Shaping a minibinder against a DUF501 protein from Acidithrix

The site on this target, a DUF501 domain-containing protein from Acidithrix, posed a problem of mixed chemistry. Its helices and loops set leucines, valines and tyrosines among charged and polar groups, so a binder had to cover greasy surface without stranding polar atoms away from water.

Target sequence: MNIDLWEGPSEVDYNHVERLLGRPPQGRFVVVARRISTGIPSVIACWPIIEERLPMPTLFWLCDPPISLAVSRLESGGIIKEIRESLDLDLVEYGHRTYSSIRDGLIPDDYLGPRPSGGVGGTRSGFKCLHAHVGWHIVSKVDAPTLYVLEHHPQSLDLSDVRVLGMPAGLGCVSDLHVDALS

Starting minibinder, 66 residues: MIAEFENEDYRYTVNAIRIGPNVVHAAAFKFPKDKDDKRISGAEFEVEVDPDDDPEEIRLKIIDKL

Here is the predicted structure of the unmutated complex.
């Protein structure tokens, strides 16, 4: 199973991620982005099946405290409604399909258990959670809701202190197209 | 970022992510220069690539499909 090609996190990274999440991580994960100034994990990629039986819909999970706080402030300030009113929803739906295609492609065709559903943050349609979109955008650079924020609220969200790392097996050669985009 | 360009009324960005060994997903986003117009629009598409294509070869294939 492709999960065996994902080297687990180091003990240091595991402990950081556990503290940042506030609970033990449930499944295999790999750190895919770090805060440049501290080296602490910013985004993790989560294997889409926990213990060979439980689906994990969230492929990329934001765990960077300054960015998470900034996103929470934006959400409290009404950014979700603003984006829903301003953004072409077809771009959001396209994003959900792209996200789920990548996540679901990690799962072997012969897996018989429950499969994850939905797109970004497990959402089937529409836009509900900026945190999940920002985590996806840090890796992908194609998330329309996050691009809206960066264009129209540039002083409210700072992604410049984050470096994307090499992706684990099965996530393709994402780093070849996006490494320089973080600088 | 794959490309960034502009005309009199709009600024465009193009980004991409590989979604399979032979497939890249590209997204071109269009931002009005009019500060009163916050609407973001664009086009998203897939580009067939070779697994051995380097980043510049992929960029050119994306640009050709714009």
């Amino acid at each position: 199973m492709n999960i065996d090609l994902w080297e687990g996190p180091s003990e240091v990274d595991y402990n950081h991620v556990e503290r940042l999440l506030g609970r033990p991580p449930q499944g295999r994960f790999v750190v895919v982005a770090r805060r440049i100034s501290t080296g602490i994990p910013s985004v993790i990629a989560c294997w889409p099946i926990i213990e060979e039986r439980l689906p994990m819909p969230t492929l990329f999970w934001l765990c960077d405290p300054p960015i998470s706080l900034a996103v929470s402030r934006l959400e409290s300030g009404g950014i979700i409604k603003e984006i829903r009113e301003s953004l072409d929803l077809d771009l959001v739906e396209y994003g959900h399909r792209t996200y789920s295609s990548i996540r679901d492609g990690l799962i072997p065709d012969d897996y018989l258990g429950p499969r994850p559903s939905g797109g970004v943050g497990g959402t089937r349609s529409g836009f509900k959670c900026l945190h999940a979109h920002v985590g996806w955008h840090i890796v992908s650079k194609v998330d329309a809701p996050t691009l809206y924020v960066l264009e129209h609220h540039p002083q409210s969200l700072d992604l410049s202190d984050v470096r994307v790392l090499g992706m684990p097996a099965g996530l393709g050669c994402v780093s070849d197209l996006h490494v320089d985009a973080l600088s | 970022m794959i490309a960034e360009f502009e005309n009199e009324d709009y600024r465009y960005t193009v980004n991409a992510i590989r979604i399979g060994p032979n497939v890249v997903h590209a997204a071109a986003f269009k931002f009005p220069k009019d500060k009163d117009d916050k609407r973001i629009s664009g086009a998203e598409f897939e580009v067939e690539v070779d697994p051995d294509d380097d980043p510049e070869e992929i960029r050119l294939k994306i640009i050709d499909k714009l």

Every structure and change in binding described here was predicted, not measured.

The starting binder met the target mainly through its second and third strands and the loop after them. Each variant was compared with the parent sequence, meaning the best design up to that point.

When Ala16 to Gly was applied in the binder's second strand, binding was predicted to stay about the same. Alanine's backbone had hydrogen bonded to target His178, whereas glycine only grazed target Ser140 and Val142. A new contact between binder His25 and target Val142 may have compensated. The mutation was not kept.

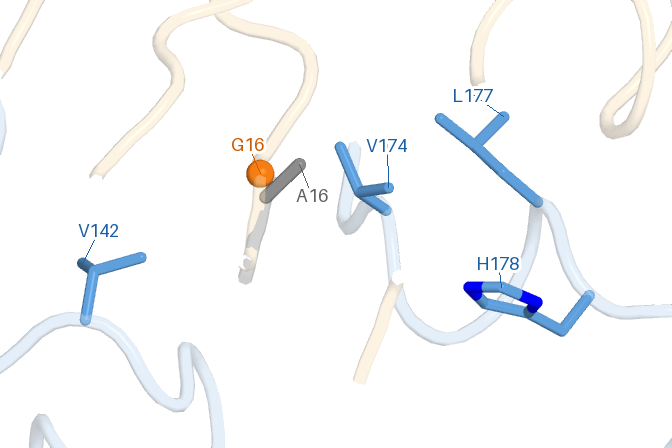
Ala16 to Gly, with the old side chain gray, the new residue orange, and target Val142, Val174, Leu177 and His178 blue. These views use one predicted model apiece and draw its polar contacts as dashes; the discussion ignores those that don't recur across predictions.

As far as predicted binding went, combining Phe29 to Ala, Lys38 to Met and Phe45 to Ala was severely detrimental, and the variant could not be placed reliably. In the parent sequence, Phe29 on the third strand lay against target Leu91, Val142, Ala144 and Leu147. The loop residue Lys38 paired with target Glu82, and Phe45 on the fourth strand brushed target Tyr94. Uncovering the hydrophobic patch under Phe29 was a plausible cause, though that change was not isolated.

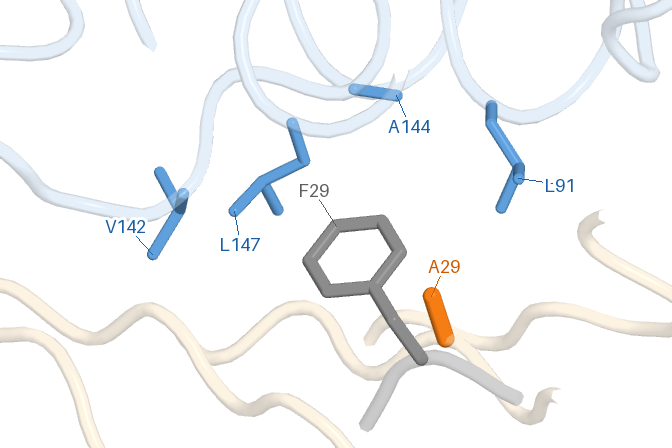
Phe29 to Ala, laid onto the parent's pose, with target Leu91, Val142, Ala144 and Leu147.

The Arg39 to Lys variant's computed affinity seemed much the same as that of the parent sequence, which was retained. The loop arginine had rested on target Ser86, while lysine only skimmed Glu85 and Ser86. The positive charge was preserved, and the lost packing apparently mattered little.

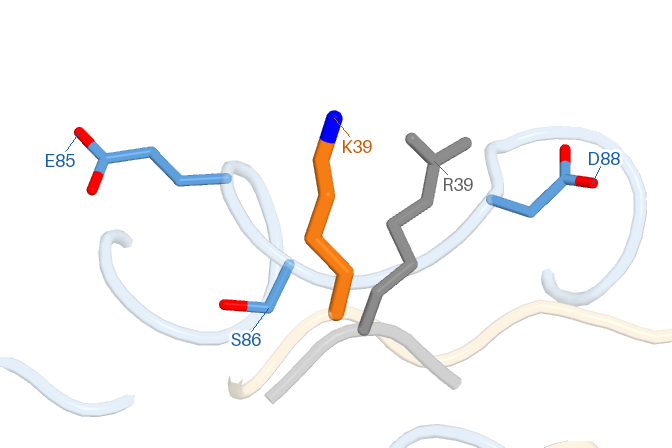
Arg39 to Lys, with target Glu85, Ser86 and Asp88.

For Arg11 to Asn, Arg18 to Trp and Ile58 to Ala together, the predicted verdict was strongly unfavorable, with no dependable bound structure. On the second strand, Arg11 had formed a salt bridge with target Glu151, and Arg18 had lain against target Gly172 and Cys173. Ile58, in the binder's helix, had touched target Leu177. Lost charge pairing, added bulk or lost packing could each have contributed.

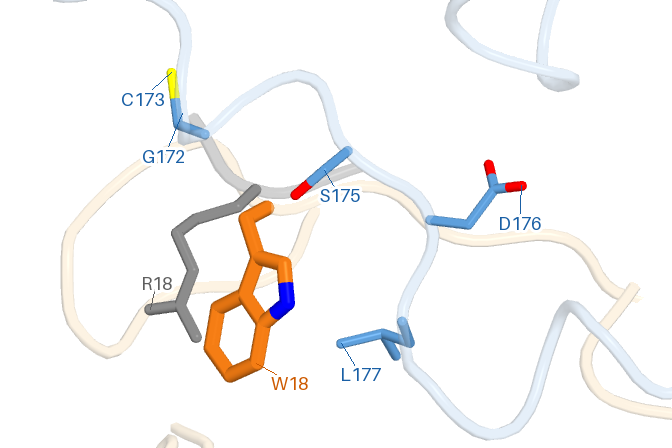
Arg18 to Trp, with target Gly172, Cys173, Ser175, Asp176 and Leu177.

The Lys38 to Phe variant, built from the same parent sequence, was modelled as by far the weaker binder and had no convincing pose. Besides pairing with target Glu82, lysine had lain along target Tyr148 and His152, its backbone hydrogen bonded to the latter. A rigid aromatic ring may have fitted poorly where a flexible chain had run, so the result did not establish that the charge was needed.

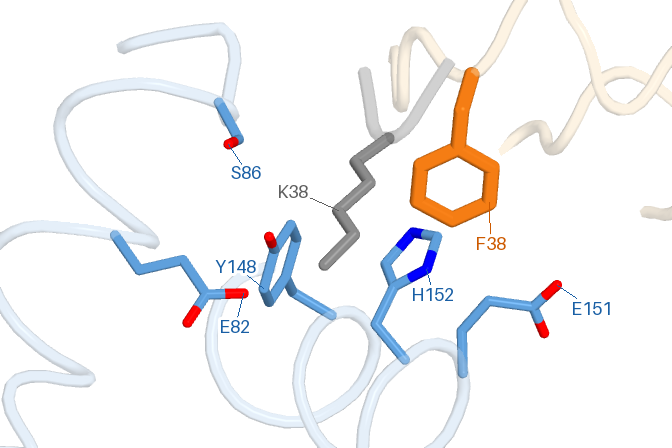
Lys38 to Phe, laid onto the parent's pose, with target Glu82, Tyr148 and His152.

With Pro55 to Leu applied in the binder's helix, binding was expected to persist essentially unchanged. Contact moved from target Asp176 to Leu177, a more natural partner for leucine, yet no advantage followed and proline stayed.

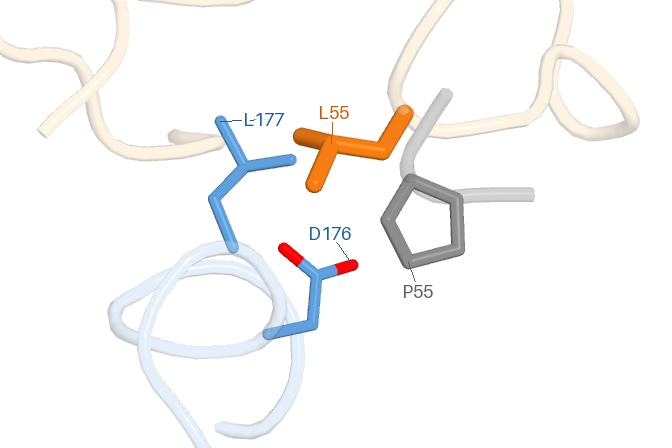
Pro55 to Leu, with target Asp176 and Leu177.

In terms of computed binding, the combination of Ile17 to Val, Glu44 to Pro and Glu46 to Asp was beneficial. On the second strand, isoleucine had contacted target Trp136, Ser140, Val174 and His178, while the smaller valine met Thr98 and Val142. On the fourth strand, proline kept glutamate's contact with target Tyr94, and Asp46 formed a salt bridge with target Arg97 where Glu46 had lacked a steady partner. Binder Ala27 lost contact with target Val142. The new charge pair, or the removal of a carboxylate near target Leu91, may have helped, but no single mutation could be credited. All three were carried forward.

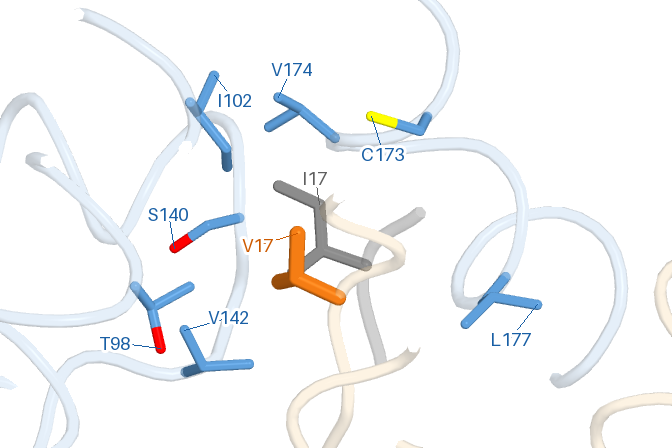
Ile17 to Val, with target Thr98, Ser140, Val142, Cys173 and Val174.

On Phe31 to Ile, in the third strand, the predicted verdict was favorable. Both side chains rested on target Glu151, so that contact did not explain the gain. Among several contacts exchanged elsewhere, binder Ala27 regained target Val142 and binder Ile40 reached Glu151, while binder Ile19 left Ser101. Beta-branched isoleucine suits a strand and perhaps seated the sheet better. It joined the parent sequence.

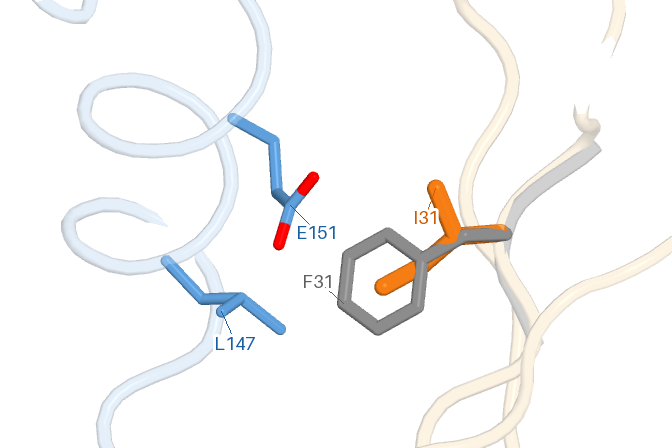
Phe31 to Ile, with target Leu147 and Glu151.

The modelled affinity of the Ile58 to Tyr variant appeared about level with that of the parent sequence. Isoleucine had touched target Leu177, whereas tyrosine found no lasting partner, suggesting that this helix contact contributed little. Isoleucine was retained.

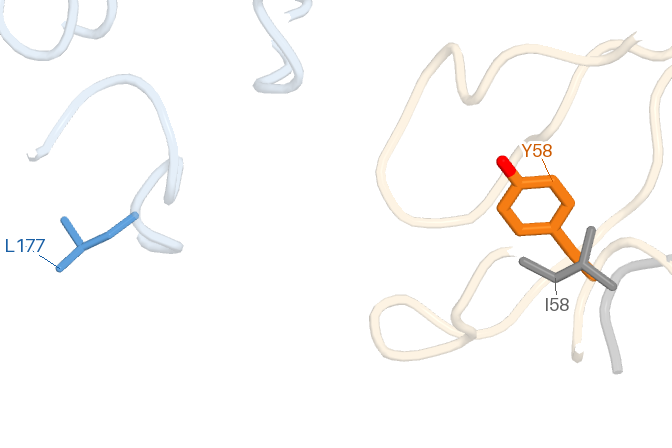
Ile58 to Tyr, with target Leu177.

A variant carrying Ile2 to Met, Arg18 to Trp and Gly42 to Glu was predicted to be a much weaker binder, with no trustworthy placement. Ile2 on the first strand had made no stable contact, Arg18 had leaned on target Cys173, and Gly42 on the fourth strand had just reached target Asp88 and Leu91. Glutamate there could have brought crowding and repulsion from Asp88. Trp18 had now appeared in two large losses, but never alone.

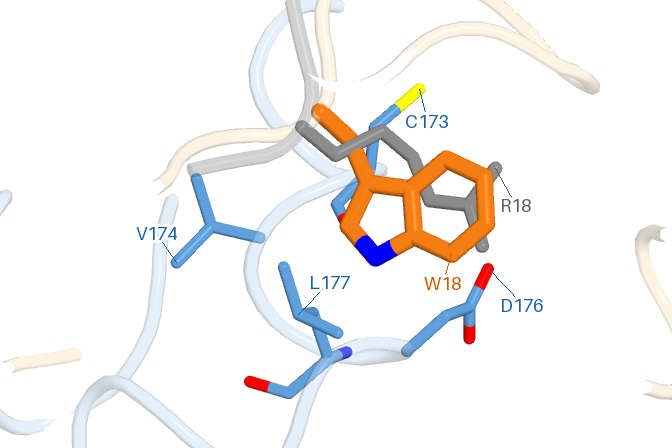
Arg18 to Trp, laid onto the parent's pose, with target Cys173, Val174, Asp176 and Leu177.

When Ser41 to Tyr was applied, binding was expected to weaken sharply. This fourth-strand serine had only lightly touched target Asp88 and Leu91, and the variant gave no reliable complex. The likeliest reading was that the strand ran too close to the target to admit a large ring.

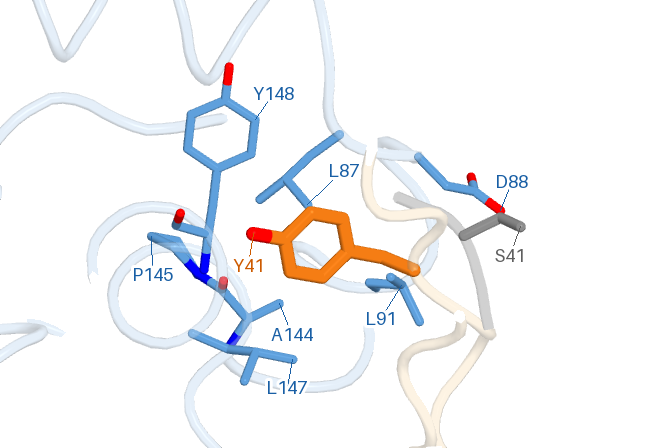
Ser41 to Tyr, laid onto the parent's pose, with target Leu87, Asp88, Leu91, Ala144 and Tyr148.

As for predicted binding, Ala27 to Ile was beneficial. Alanine on the third strand had reached only target Val142, while isoleucine spanned Val142 and Tyr94, probably filling hydrophobic space that a methyl group left open. Binder His25 gained a hydrogen bond to target Thr98, and the backbone of binder Phe45 gained one to Tyr94, although binder Pro44 and Ile58 lost contacts with target Leu91 and Leu177, respectively. Ile27 was carried forward.

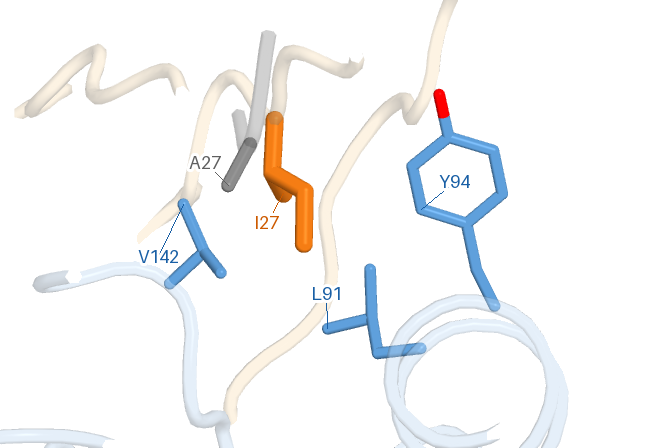
Ala27 to Ile, with target Leu91, Tyr94 and Val142.

For Phe29 to Tyr, the computed verdict was neutral. The ring still covered target Leu91, Ala144 and Leu147, and a hydrogen bond to the backbone of Val142 replaced packing on that residue. Binder Lys38 lost its salt bridge with target Glu82. The new bond may merely have repaid the cost of taking a hydroxyl out of water, and phenylalanine stayed.

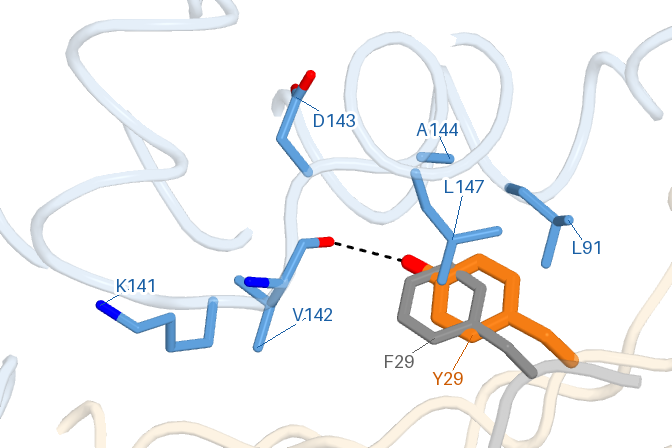
Phe29 to Tyr, with target Leu91, Val142, Ala144 and Leu147.

The variant with Val24 to Ala, His25 to Phe and Phe45 to Val was modelled as neither clearly stronger nor weaker, and was set aside. Binder positions 24 and 45 lost their respective contacts with target Val174 and Tyr94. Phe25 kept histidine's packing on target Tyr94 and Thr98 and added Val142, but gave up the hydrogen bond to Thr98. The binder shifted, and its Asn15 left target Lys141 for Leu147. New packing perhaps balanced the lost hydrogen bonds.

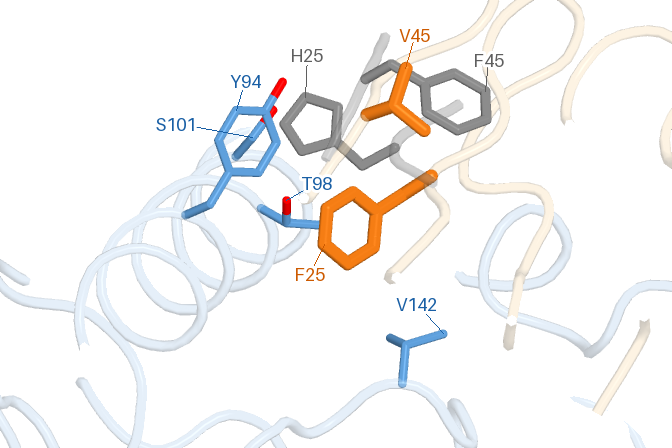
His25 to Phe and Phe45 to Val, with target Tyr94, Thr98, Ser101 and Val142.

When Met1 to Gln, Lys38 to Leu and Ile62 to Ala were applied, predicted binding held roughly steady, and the parent sequence stood. Binder position 1 lost a backbone hydrogen bond to target Ser175, and position 62 lost a faint contact with target Val174. Leu38 gave up the salt bridge to target Glu82 but kept the packing on Tyr148 and His152 and the backbone hydrogen bond. Set beside the phenylalanine result, this suggested that shape mattered more than charge there.

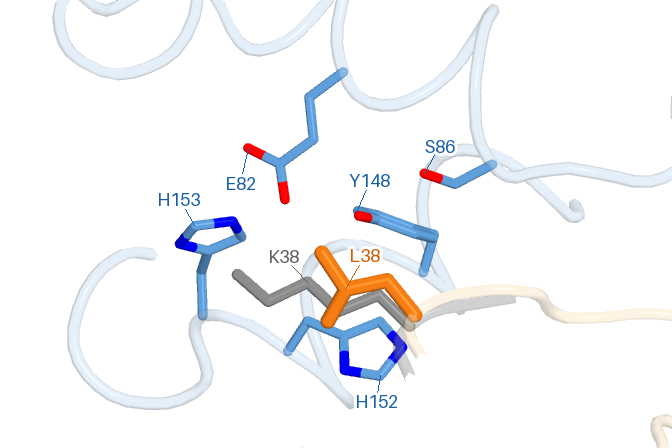
Lys38 to Leu, with target Glu82, Tyr148 and His152.

The best design combined Ile17 to Val, Ala27 to Ile, Phe31 to Ile, Glu44 to Pro and Glu46 to Asp. It was predicted to bind far better than the start, through a confidently modelled interface.

Final sequence: MIAEFENEDYRYTVNAVRIGPNVVHAIAFKIPKDKDDKRISGAPFDVEVDPDDDPEEIRLKIIDKL

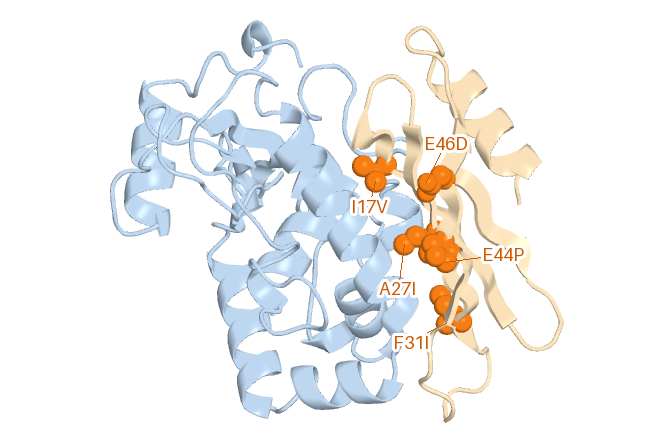
The final complex, with the target pale blue, the binder pale orange and the side chains that differ from the start as orange spheres.

Overall, the predictions favored a sheet with closely fitted hydrophobic side chains: isoleucine at binder position 27 against target Tyr94 and Val142, an aromatic ring at 29 over Leu91, Ala144 and Leu147, and isoleucine at 31. Binder Val17, Pro44 and Asp46 were favored as a group, with Asp46 ultimately hydrogen bonded to target Tyr94. Position 38 accepted lysine or leucine along target Tyr148 and His152. The best model also paired binder Arg11 with target Glu151 and joined the backbones of binder residues 16, 18 and 40 to the target's backbone. The predictions disfavored aromatic bulk at binder positions 38 and 41 and, less certainly because other mutations came along, alanine at 29, tryptophan at 18 and glutamate at 42.